# A minibinder against a clostridial rubrerythrin domain

Target, a rubrerythrin diiron-binding domain-containing protein from Clostridia: MYSRPFHKFGEGCIKYSDRRYFILDIKELKTKSERVYPEIVINAPNPAEAAVLQSDYAGKGSETTAIMTYIYQNYITRLYNEDVAEVLERIAITEMHHHDILGTTIARLGGNPVIGADNCWWTGANVNYAVNLKEMLLDNIKAEQAAIQNYRRTIAKLTNQSIIETVECIIADEEVHIATFAVLLKYLEFWK

Starting minibinder, 63 residues: MSELAKALKALADVFKDDPEESDILMEILEDLAEEIDDDNDAGKEIIKGIKEVIKELKKMKKK

The site was mostly helical. Nonpolar target residues, including Ile178, Ala179 and Ala182, lay between Glu175 and Lys186, with a loop (Phe22 to Leu24) on one flank and Gln145, Gln149 and Arg152 on another. All structures and effects on binding described here came from prediction, not from experiment.

## The rim of the interface

The first mutant carried Val14Gln, at a helix 1 position with no steady target contact. Its complex was predicted to be about as tight as that of the starting design, which remained the current lead. Gln14 reached target Leu24, apparently to little effect.

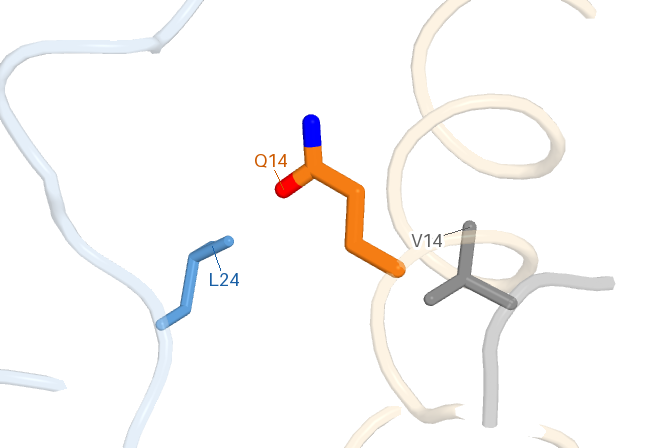
Val14Gln near target Leu24, with the old side chain gray, the new one orange and target residues blue. Each close-up shows one of several predicted models, with close polar atoms joined by dashes; the text goes by what most predictions agree on, which may be fewer bonds.

Glu45Asp shortened a helix 3 side chain that grazed target Arg152. It yielded a binder modelled as equivalent to the lead and was set aside. Asp45 formed a salt bridge with Arg152, and binder Asp41 gained a backbone hydrogen bond there, but exposed polar contacts often barely repay the cost of displacing water.

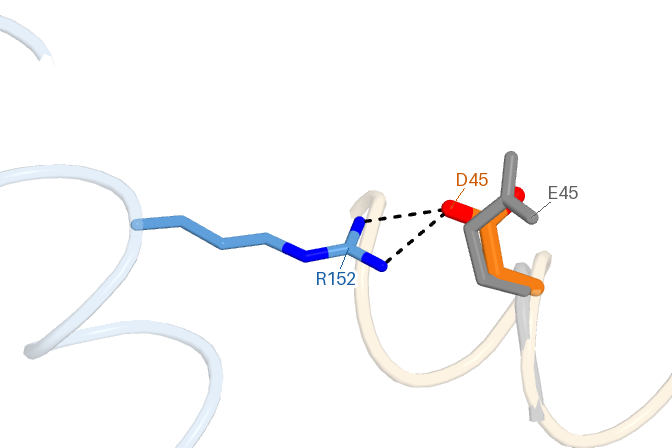
Glu45Asp beside target Arg152.

The next mutant combined both substitutions with Glu35His, where the helix 2 glutamate lay against target Leu138. Its predicted affinity rose, and it became the current lead. His35 kept that contact and Asp45 bridged to Arg152, although binder Ile24 left target Phe190. Removing a charge beside a leucine may have helped, but Glu35His was never tested alone.

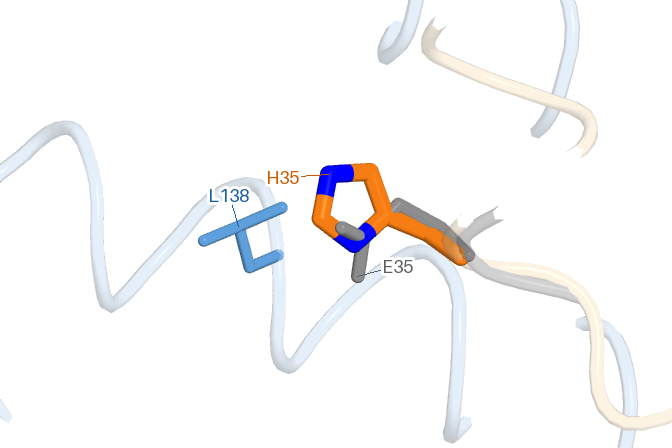
Glu35His beside target Leu138.

## Helix 2 and its neighboring loops

Asp17Trp and Glu20Leu, at positions without steady contacts, were joined by Asp31Arg, which replaced a salt-bridge partner of target Lys186 lying near Glu189. In predicted binding, the advantage went to the lead. The binder shifted, Arg31 lay against target Trp191, and neither Trp17 nor Leu20 found a lasting partner. Placing a positive charge near Lys186 was a plausible, though not isolated, cause.

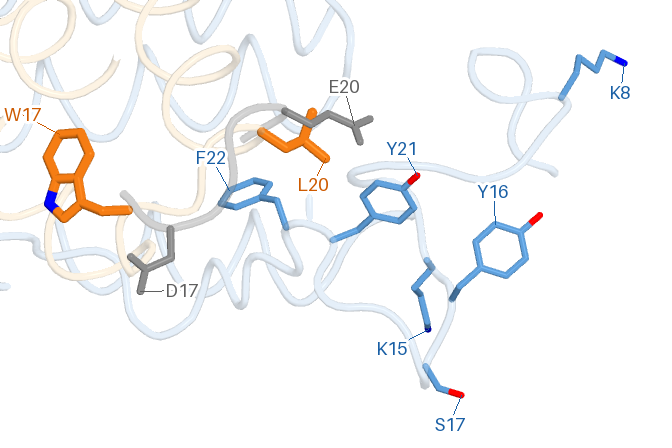
Glu20Leu and Asp17Trp near target Tyr16, Tyr21 and Phe22.

Glu21Met replaced an acid that brushed target Phe22. After this substitution the binder was expected to bind more tightly, and it became the lead. Met21 only skimmed target Ile23, while binder Ile24 regained Phe190 and binder Leu4 lost Ala179. An uncharged, flexible side chain probably suited this nonpolar loop better.

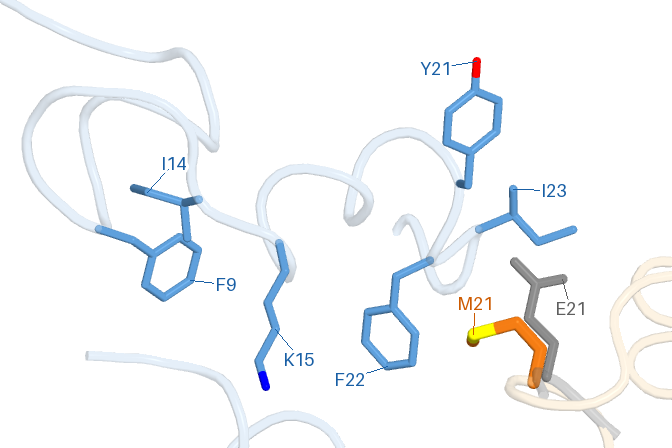
Glu21Met near target Phe22 and Ile23.

Asp37Gln altered a loop residue with a backbone hydrogen bond to target Gln145. The computed comparison with the lead came out even, and the substitution was dropped. The bond persisted, as befits an interaction through the backbone.

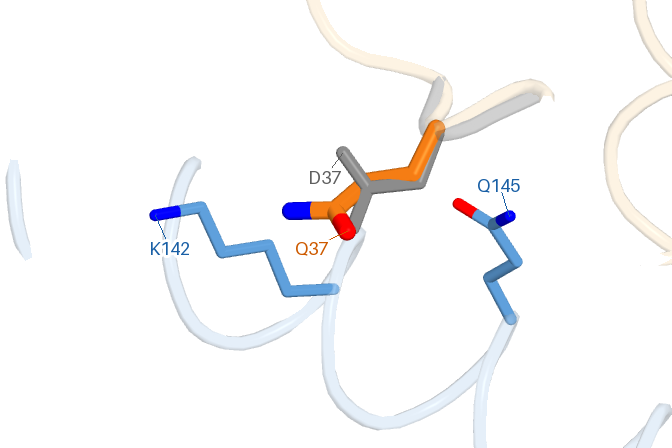
Asp37Gln near target Lys142 and Gln145.

Glu34Lys reversed a helix 2 charge that had no regular partner on the target. The modelled complex was about as tight as before, so the lead stayed. Lys34 also made no contact, which probably explains the tolerance.

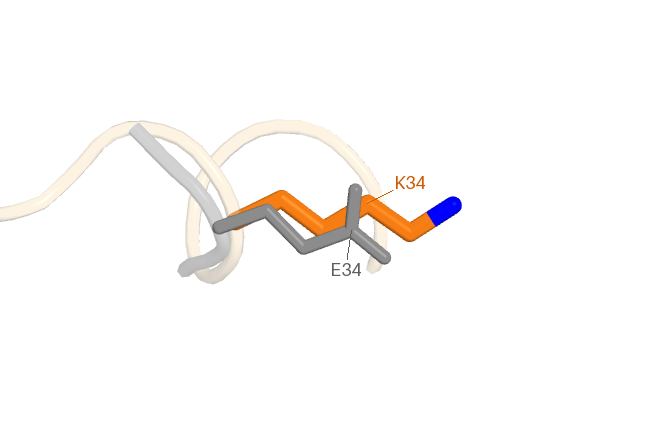
Glu34Lys, with no target residue close enough to be drawn.

## The face around target Lys186

One mutant paired Glu3Leu with Ile28Thr. Binder Glu3 had touched target Ser33, Arg35 and Ala172 and made a backbone hydrogen bond to Glu175; Ile28 had rested on target Ala182, Val183 and Lys186. The pair yielded a far looser predicted binder and was discarded. No reliable binding pose emerged. Losing the acid near Arg35 or the nonpolar bulk at position 28 could have been responsible.

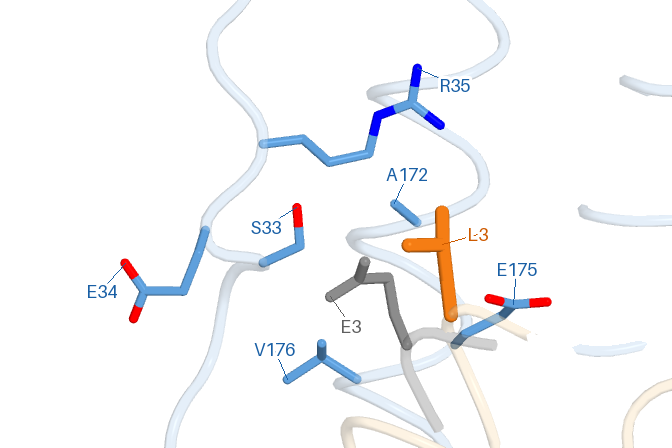
Glu3Leu, overlaid on the lead's pose, near target Ser33, Arg35, Ala172 and Glu175.

Phe15Trp enlarged a helix 1 ring resting on target Ile23, and Ile28Asp altered the same central isoleucine. Predicted affinity sank far below the lead's. Again the binder could not be placed with confidence. Burying a carboxylate against alanine and valine would be costly, although the tryptophan may have contributed.

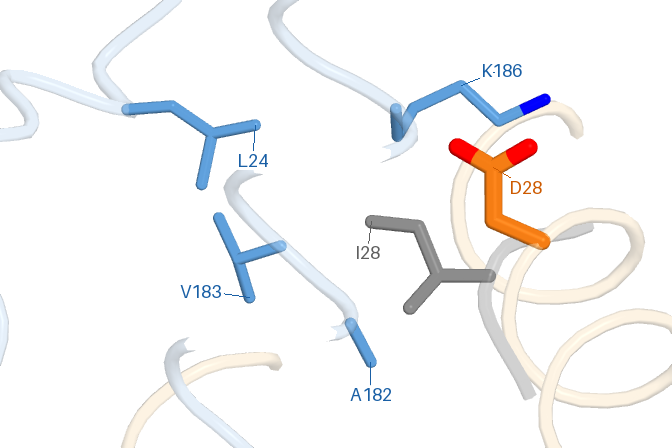
Ile28Asp, overlaid on the lead's pose, near target Ala182, Val183 and Lys186.

Glu27Ile removed a helix 2 acid that formed a salt bridge with target Lys186 and lay near Glu189. Computed binding favored the lead by a wide margin. Ile27 still touched Lys186, but binder Asp31 lost its salt bridge too. Nonpolar contact apparently could not replace charge pairing with this lysine.

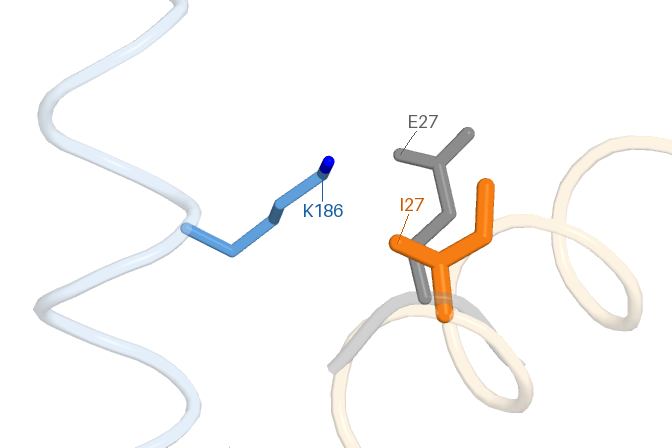
Glu27Ile beside target Lys186.

## Helix 1 and outlying positions

Glu3Asp shortened the acid beside target Arg35, while Asn40Asp added a charge to a loop residue touching target Gln149. After these substitutions the binder was predicted to bind more tightly, and it took the lead. Asp3 formed a salt bridge with Arg35, despite lying near the like-charged Glu175, and Asp40 hydrogen-bonded to target Gln145. Binder Asp41 gained a backbone hydrogen bond to Gln149, and Leu4 regained Ala179. Either substitution could have supplied the gain.

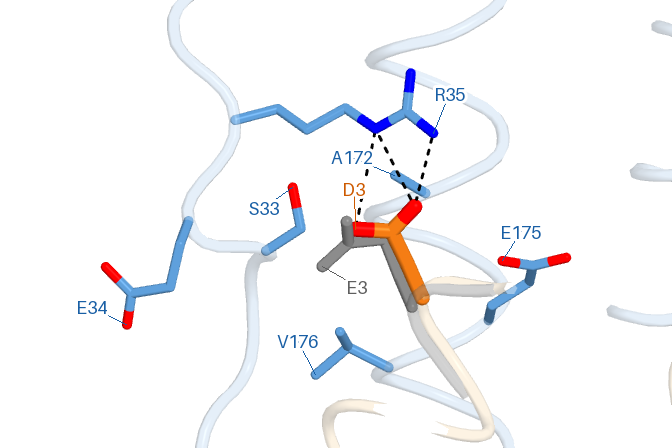
Glu3Asp near target Arg35, Ala172 and Glu175.

Asp3Lys then reversed the charge paired with target Arg35. Against the lead, modelled binding was far weaker. Lys3 sat near the arginine without the salt bridge or the former contacts with Ala172 and Glu175. Repulsion was the likely reason, suggesting that Arg35 mattered more here than the nearby acid.

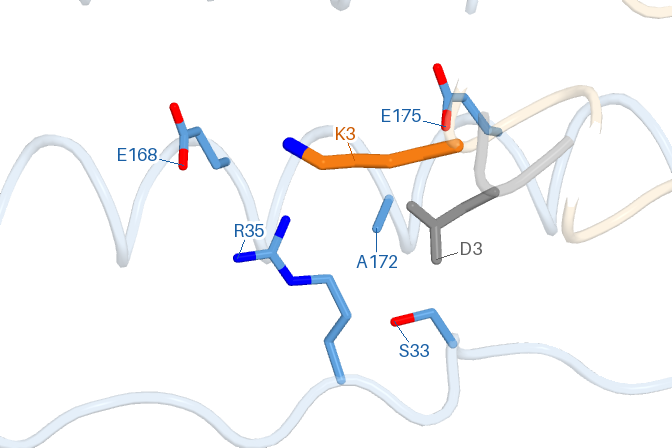
Asp3Lys near target Arg35, Glu168 and Glu175.

Leu8Phe enlarged a helix 1 residue lying on target Ala179. The complex was predicted to be tighter, and this mutant became the lead. Phe8 kept that contact, while Leu4 gave up its own with Ala179. The ring may have filled the space over the small alanine more fully, though the contacts alone did not explain the gain.

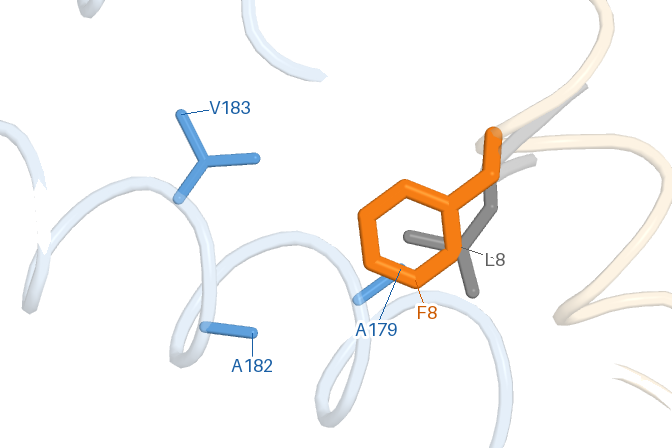
Leu8Phe near target Ala179, Ala182 and Val183.

Phe15Leu removed the ring that now covered target Ile23 and Leu24, and Lys16Leu changed a loop residue without steady contacts. Together they yielded a looser modelled binder and were not kept. Neither leucine held a target contact, so Leu15 was probably too short to reach the loop.

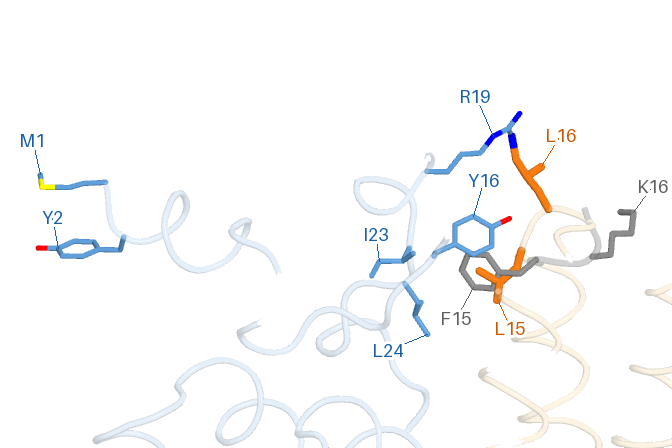
Phe15Leu and Lys16Leu near target Arg19, Ile23 and Leu24.

Leu4Ala trimmed a residue that lay against target Glu175 and Ile178 and made a backbone hydrogen bond to Glu175. Expected affinity fell below the lead's. Ala4 kept its Glu175 contacts but lost Ile178; the binder shifted, and Phe15 left target Ile23. The leucine's bulk seemed to help seat helix 1.

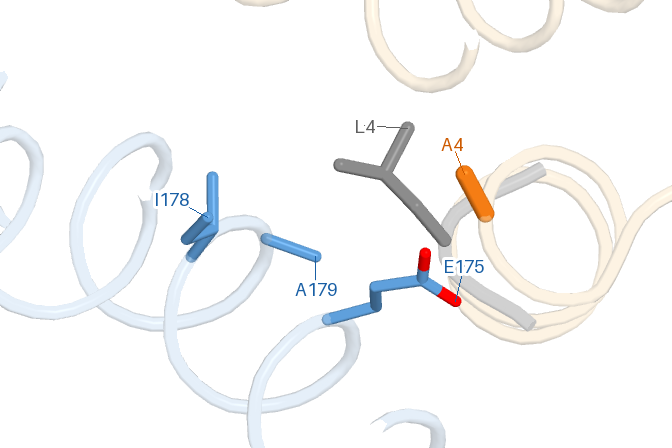
Leu4Ala near target Glu175, Ile178 and Ala179.

Another mutant combined Leu4Ala with Phe15Tyr, adding a hydroxyl to the ring on target Ile23 and Leu24. The predicted advantage went to the lead. The pose moved, Ala4 touched only Glu175, and Tyr15 merely grazed Ile23. Since Leu4Ala had been unfavorable alone, the tyrosine's own effect remained unclear.

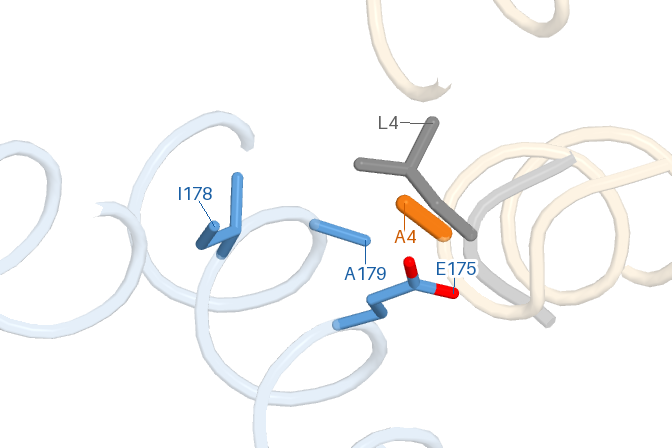
Leu4Ala, in the mutant with Phe15Tyr, near target Glu175, Ile178 and Ala179.

Ala10Gly, Lys16Gly and Asp23Ala pared back binder residues lacking steady target contacts. Afterward the binder was expected to bind as before, and the lead was retained. The new residues also made no lasting contact. Binder Leu11 and Phe15 lost target Leu24, apparently at little cost.

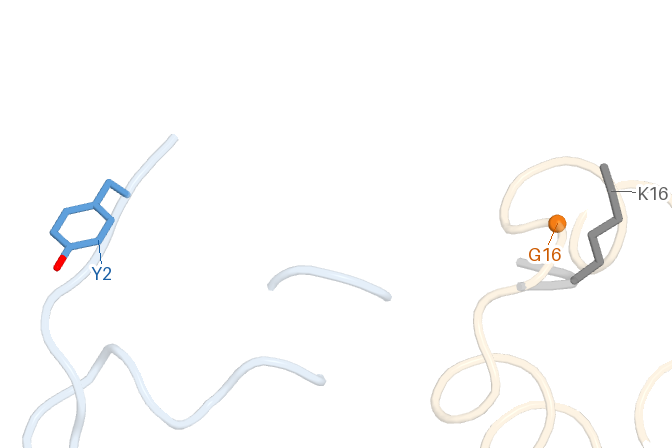
Lys16Gly near target Tyr2.

## The complete interface

The best design was the lead established by Leu8Phe, which also carried Glu3Asp, Val14Gln, Glu21Met, Glu35His, Asn40Asp and Glu45Asp. Its interface was modelled with confidence, and its predicted binding was far better than the starting design's.

Final sequence: MSDLAKAFKALADQFKDDPEMSDILMEILEDLAEHIDDDDDAGKDIIKGIKEVIKELKKMKKK

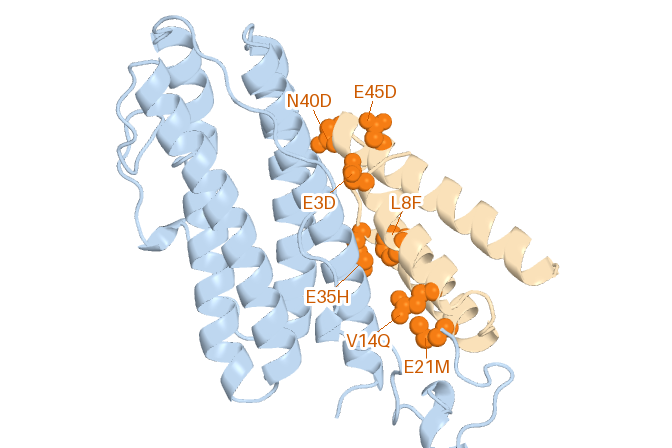
The final complex, with the target pale blue, the binder pale orange and side chains that differ from the start as orange spheres.

The predictions favored a nonpolar center bordered by acids. Binder Leu4 and Phe8 covered target Ile178 and Ala179, with Ile28 and Leu32 around Ala182, while Phe15 and an uncharged Met21 met the loop at target Ile23. Acids were preferred at binder position 3, facing target Arg35, and at 27 and probably 31, facing Lys186. Asp40 and Asp45 suited the edge formed by target Gln145 and Arg152, though neither showed a benefit alone.

The predictions argued against a positive charge at binder position 3, a nonpolar residue at 27 and a small one at 4. Less certainly, because other substitutions accompanied them, they also disfavored arginine at 31, polar residues at 28 and replacement of Phe15.